Changes to a nanobody against Cold shock protein 2

A loop lysine stood out in the site on Cold shock protein 2, from Planctomycetia, because the starting nanobody both packed against it and hydrogen-bonded to its backbone. The site also included a patch of phenylalanines on the target's strands.

Target sequence: MSQGTIKKLTDKGFGFIQGERGDIFFHLSSCDDCQFDDLREGQLVEYTEGQGPKGPRAENVRLIEG

Starting nanobody (VHH): QVQLVESGGGLVQAGGSLRLSCAASGYTDDDYKIGWYRQAPGKERELVAGIYLIGDLTYYADSVKGRFTISRDNAKNTVYLQMNSLKPEDTAVYYCAAFDLTDPDLDYWGQGTQVTVSS

Folding the sequences together gives this model.
């Protein structure tokens, strides 16, 4: 499990998280317990780092609540 | 309709350099990532390097880090793989592929270019 900050969101259902090991891509289908459209740049998230045949991507993305 | 054409392959001595090109046609936006893959005889196809066209984020397989560099020329819709310090184990057919970031079921592949590194 990794933590990062939402760096960029697109209106096409994907974005990028600034993590400890660099920026990582995520798709709206990887959002857990939150809606992609409710995300804002600068929010803190946790995620699982995936490494599939198409390269690294974030999975199980969810907001970190304080 | 996305089409990808690889070029720049050939025969090179160990320690040498080659630059592969992946010219893309049929897409006009930055909703794709481009990856280079390679497959040696009798082996599984493996990821070499990739680049997200929005933001220019890059990634590399451990076996090529420090030797290969992926880049792009936005004006030409072309992605490059600069391969330095080539080794005989880099011998393979190299493929470029485009992956649609908005639809994970859509991908496109070139026909490949042969790279042969002689000792």

Nothing was measured in a lab: all structures were predicted, and each effect was judged from the modelled interface. Residues were numbered sequentially along each chain, not by an antibody scheme. Each trial was made from, and compared with, the best design so far, called the reference.

1. T102V changed a CDR3 threonine that lay against target K12 and F14 and made a backbone hydrogen bond to target H27. The change was predicted to strengthen binding and entered the reference. Valine kept those contacts, and binder D29 gained a salt bridge to K12. A methyl in place of the hydroxyl probably suited the F14 ring and the aliphatic stem of K12.

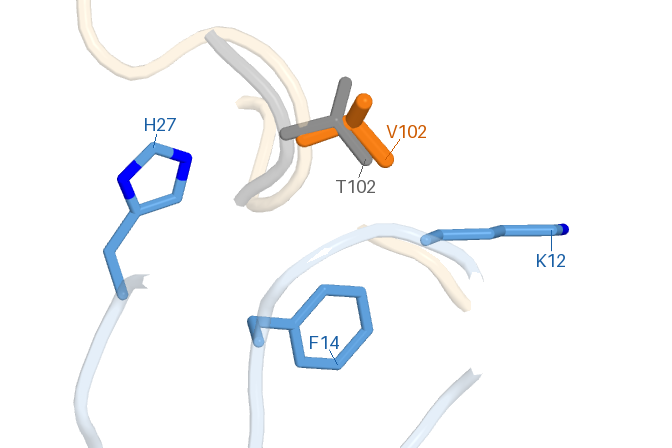
T102V beside target K12, F14 and H27, with the old side chain in gray, the new one in orange and target residues in blue. Dashes in these pictures mark polar contacts in a single prediction; the text counts only contacts that most of the models share.

2. D29N removed the charge from the CDR1 aspartate that paired with target K12. The variant scored level with the reference and was not kept. Asparagine only grazed K12, which suggested that this salt bridge contributed little.

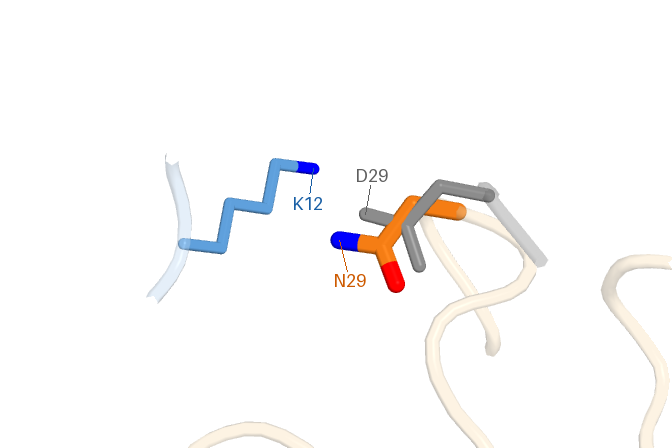
D29N and target K12.

3. F99S replaced a CDR3 phenylalanine resting on target K54, while V102T reverted the valine that contacted target K12, F14 and H27. The pair was predicted to be harmless, and the reference stood. T102 kept its contacts, S99 hardly reached K54, and binder D107 formed a salt bridge with that lysine. Binder K33 came near the like-charged target R57, and binder D29, D31 and Y37 lost links to target K12, F14 and P53, respectively. Since threonine had scored below valine, serine at 99 may have offset the reversion.

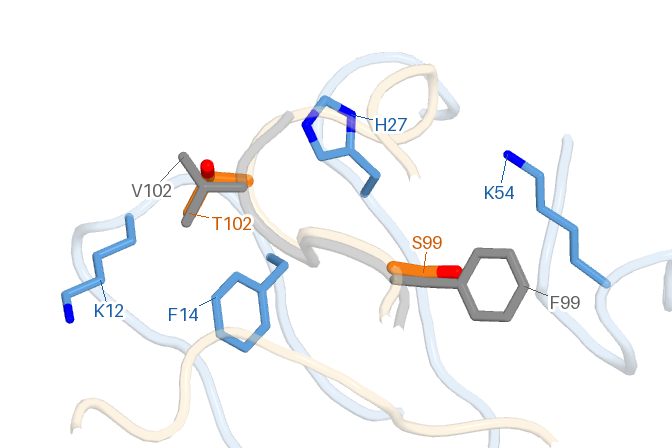
V102T and F99S with target K12, F14, H27 and K54.

4. L101S and D107L altered two CDR3 residues, a leucine seated on target F14 and F25 and an aspartate at the fringe of target K54. The predicted loss was large, and both changes were dropped. The nanobody could no longer be placed with confidence, so there were no new contacts to read. Stripping hydrophobic cover from the phenylalanines was a plausible cause, but so was removing a negative charge near K54.

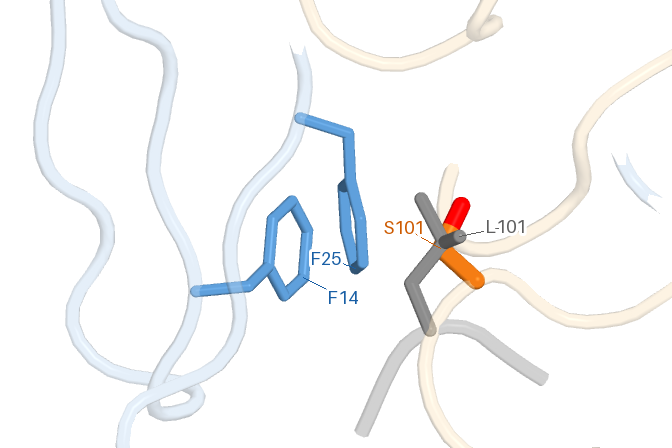
L101S with target F14 and F25.

5. Y59V shortened a CDR2 tyrosine that hydrogen-bonded to the backbone of target K54 and lay over G55 and P56. Predicted binding was about the same, and the reference kept tyrosine. Valine made only a glancing contact with P56. Binder Y37 moved its hydrogen bond from the backbone of target P53 to that of K54 and packed there, perhaps making up the difference.

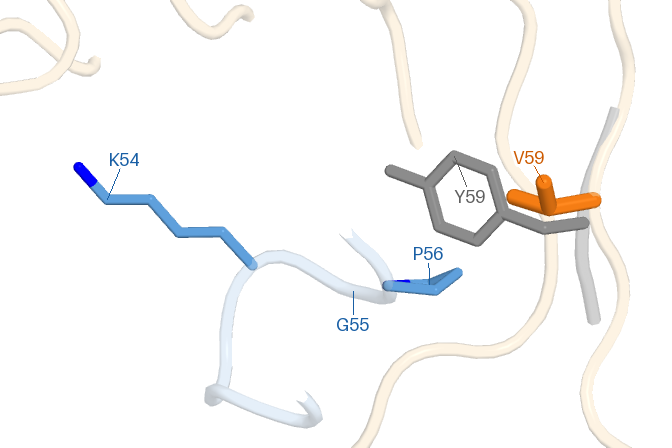
Y59V with target K54, G55 and P56.

6. L57V trimmed a CDR2 leucine touching target F16 and D23, and F99K replaced the ring against target K54. The variant scored far below the reference and was set aside. No reliable complex emerged. The new lysine may have repelled K54, or valine may have fallen short of F16; the trial did not separate the two.

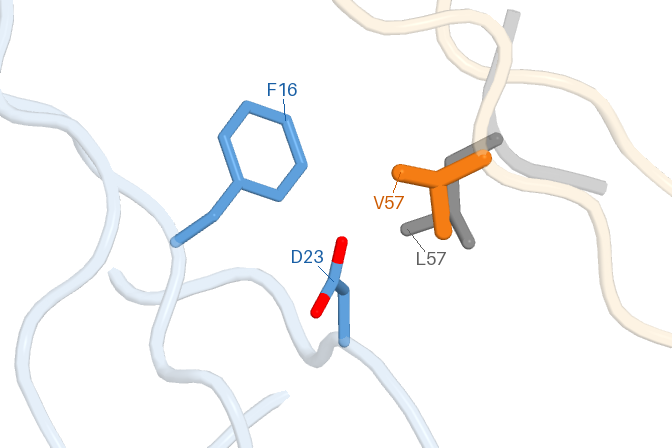
L57V with target F16 and D23.

7. Y52L exchanged the CDR2 tyrosine lying on target F16 and F25 for an aliphatic residue. The change was predicted to be neutral and was not carried forward. Leucine reached both rings, although binder D29, I54 and L57 lost contacts with target K12, K8 and F16, respectively. Hydrophobic bulk apparently sufficed at 52, without an aromatic ring.

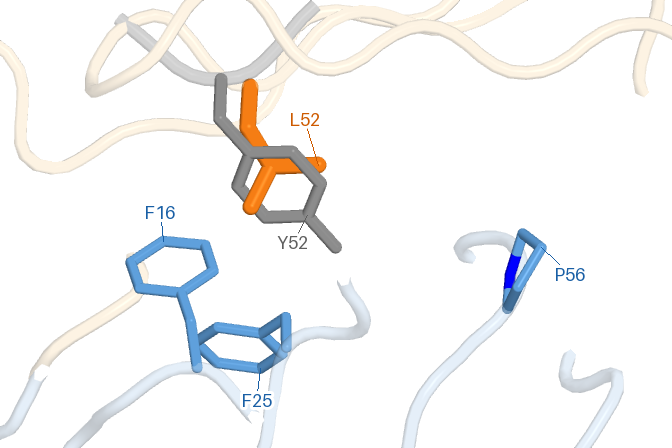
Y52L with target F16, F25 and P56.

8. L101F put an aromatic ring in place of the leucine on target F14 and F25. It was predicted to weaken binding greatly, and leucine stayed. The prediction gave no dependable arrangement of the two proteins. As phenylalanine is also hydrophobic, the likely problem was shape: a larger, flat side chain may not have fitted where the branched one had.

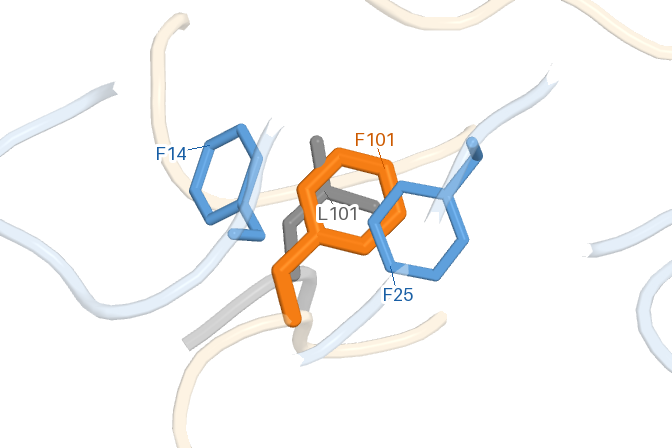
L101F with target F14 and F25.

9. V102I added a carbon to the valine that met target K12 and F14 and bonded through its backbone to H27. There was no clear predicted gain or loss, so valine remained. Isoleucine made the same contacts, suggesting that a nonpolar, branched residue was enough and extra length added little.

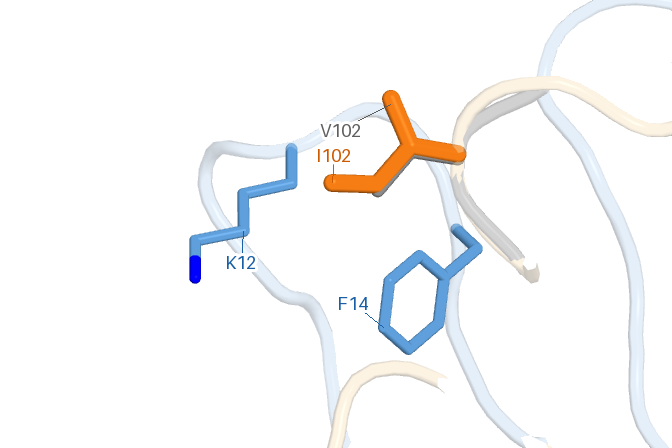
V102I with target K12 and F14.

10. D29N again neutralized the aspartate paired with target K12, this time alongside F99N, which replaced the ring on target K54. The design scored above the reference and took its place. N29 only brushed K12, while N99 and framework L47 packed on K54 and binder D107 formed a salt bridge to it. Binder Y59 traded its contacts with target K54 and G55 for a hydrogen bond to Q51, and binder Y37 lost its bond to target P53. Because D29N alone had been neutral, F99N was the likelier contributor, perhaps by making room for other binder residues around the lysine.

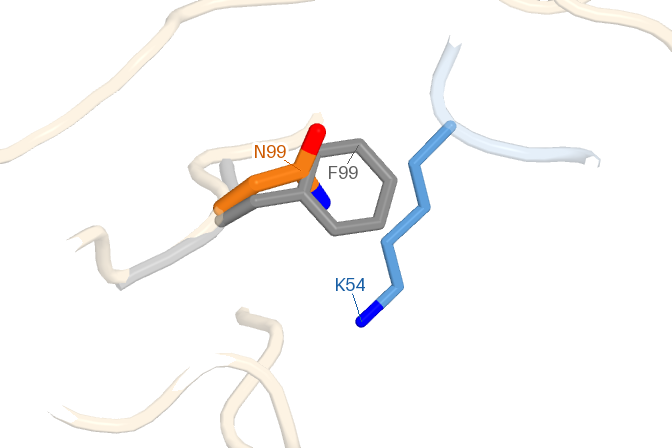
F99N and target K54.

11. P104L replaced a CDR3 proline that sat against target H27 and made a backbone hydrogen bond to target K54. The change was predicted to be helpful and was carried forward. Leucine preserved both interactions and also reached target F25, probably burying more of the aromatic patch.

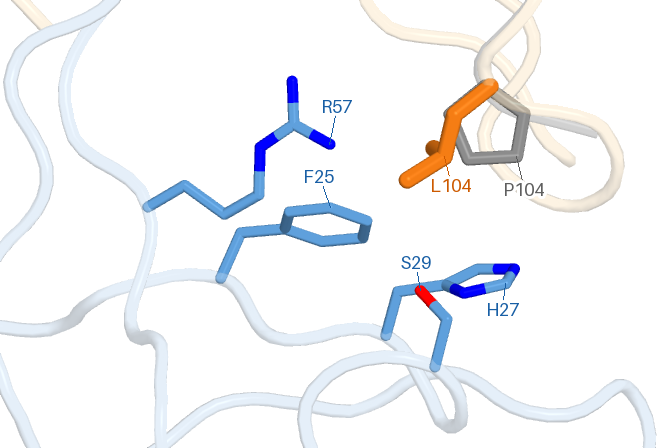
P104L with target F25, H27, S29 and R57.

12. N29D restored the charge at a position just within reach of target K12, and K33S shortened the CDR1 lysine that hydrogen-bonded to the backbone of target K54. The result was a predicted loss, and neither change was kept. D29 regained its salt bridge, but S33 had no lasting contact and binder L47 left K54. New contacts from binder Y37, Y52 and I54 to target P53, P56 and F16, respectively, did not compensate. Position 29 had mattered little earlier, so the lost reach at 33 was the likelier cause, although K33S was not tried alone.

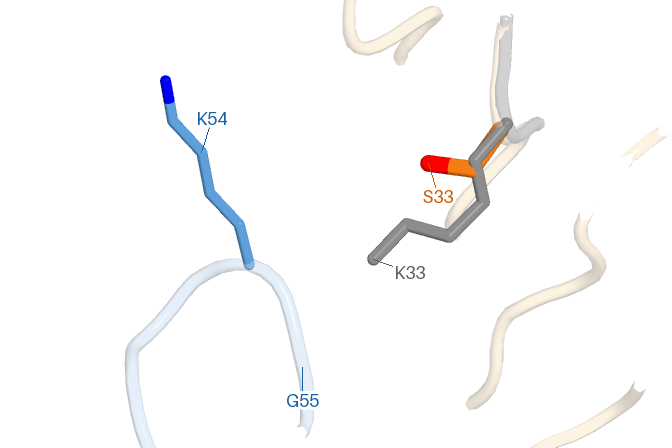
K33S with target K54 and G55.

13. D31P replaced a CDR1 aspartate that packed on target K12 and F14 and formed a salt bridge with K12, while L104D put a charge in place of the leucine on target F25 and H27. Together they were predicted to be very harmful and were discarded. P31 retained only F14. D104 kept the backbone bond to target K54 and gained a salt bridge to target R57, but no longer covered F25 or H27. Binder K33 and Y59 added contacts with the K54 loop as L47 withdrew. The lost K12 pairing, the uncovered rings or backbone strain from proline could each have contributed.

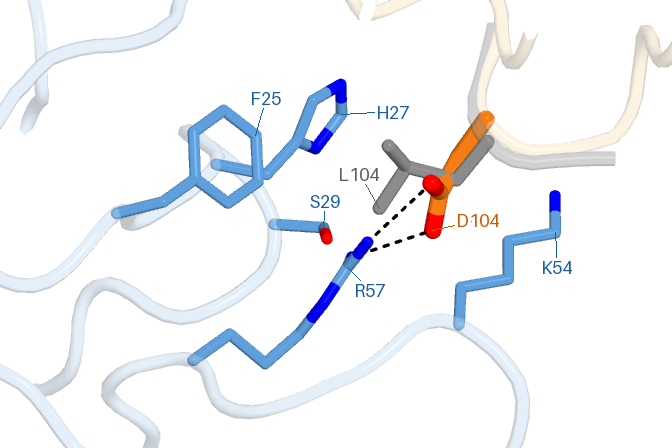
L104D with target F25, H27, S29, K54 and R57.

14. K33R substituted arginine for the lysine bonded to the backbone of target K54. It scored about even with the reference, which stayed as it was. Arginine kept the hydrogen bond and also packed against K54, so either long, basic donor seemed to serve.

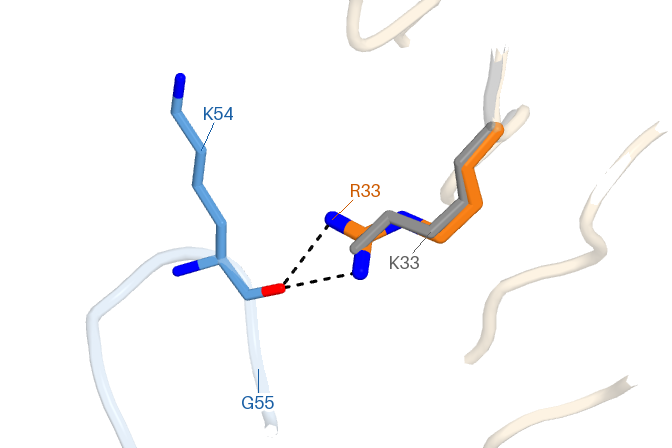
K33R with target K54 and G55.

15. I54L changed a CDR2 residue on target K8 and F14, Y59T shortened the tyrosine on target P56, and N99L replaced an asparagine that by then only skimmed target K54. Predicted binding hardly moved, and none of the changes was adopted. L54 kept the same partners, T59 scarcely met P56, and L99 packed on K54. Binder D107 lost its salt bridge to K54, while binder Y37 and L106 gained hydrogen bonds to target P53 and K54, respectively. These shifts may have cancelled out.

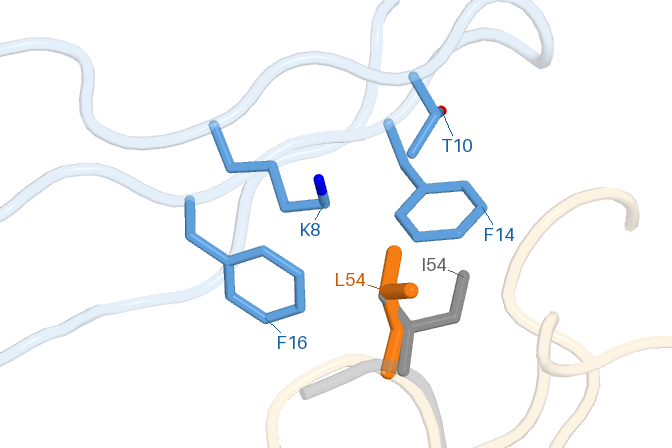
I54L with target K8, T10, F14 and F16.

16. K33R, at the lysine bonded to the backbone of target K54, was combined with D56G, at a CDR2 position with no stable target contact, and N99E, at the asparagine bordering K54. The combination was predicted to strengthen binding and became the reference. R33 kept the hydrogen bond and packed on K54, despite lying near the positive target R57. E99 also packed on K54, and G56 still had no stable contact. Since K33R alone had been neutral, the gain probably involved one or both of the other changes. Glutamate may have complemented the nearby positive charges, though it formed no modelled salt bridge with the target; contacts could not explain any effect of glycine.

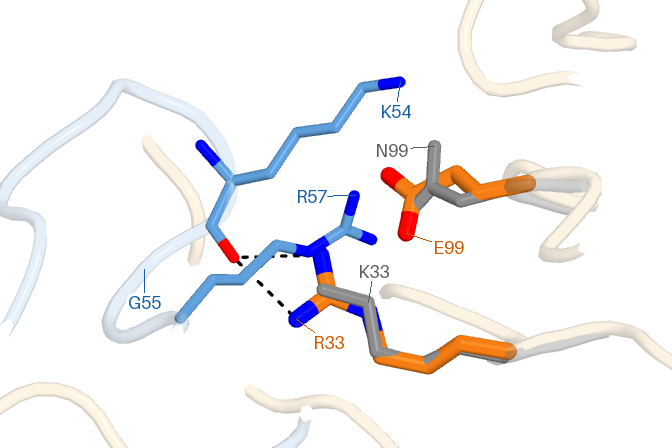
K33R and N99E with target K54, G55 and R57.

The design from trial 16 was the best overall and scored far above the start. It carried D29N, K33R, D56G, F99E, T102V and P104L, and its interface was predicted with confidence.

Final nanobody: QVQLVESGGGLVQAGGSLRLSCAASGYTNDDYRIGWYRQAPGKERELVAGIYLIGGLTYYADSVKGRFTISRDNAKNTVYLQMNSLKPEDTAVYYCAAEDLVDLDLDYWGQGTQVTVSS

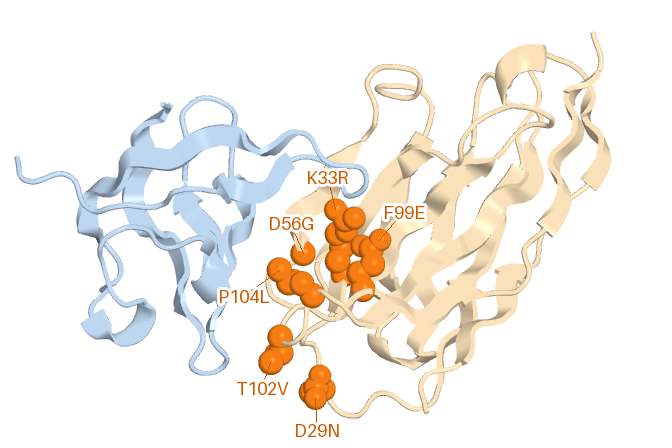
The whole final complex, with the target in pale blue, the binder in pale orange and side chains that differ from the start as orange spheres.

Over the target's aromatic patch, the predictions favored well-fitted hydrophobic side chains: binder L101 on F14 and F25, valine or isoleucine at 102 on F14, and leucine at 104 on F25 and H27. In CDR2, tyrosine or leucine at 52 covered target F16 and F25, supported by binder I54 and L57, while position 59 tolerated smaller residues.

Around target K54, they favored a long hydrogen-bond donor at binder position 33, either lysine or arginine. The highest-ranked designs also had asparagine or glutamate at 99 and a salt bridge from binder D107. At target K12, they retained the salt bridge from binder D31, whereas the one from D29 appeared dispensable.

The clearest thing to avoid was phenylalanine at binder position 101. Predicted losses also came from L101S with D107L, L57V with F99K, D31P with L104D, and N29D with K33S. Although these pairs left individual blame open, they argued against uncovering the target's rings, placing a positive charge at 99 or shortening the donor at 33.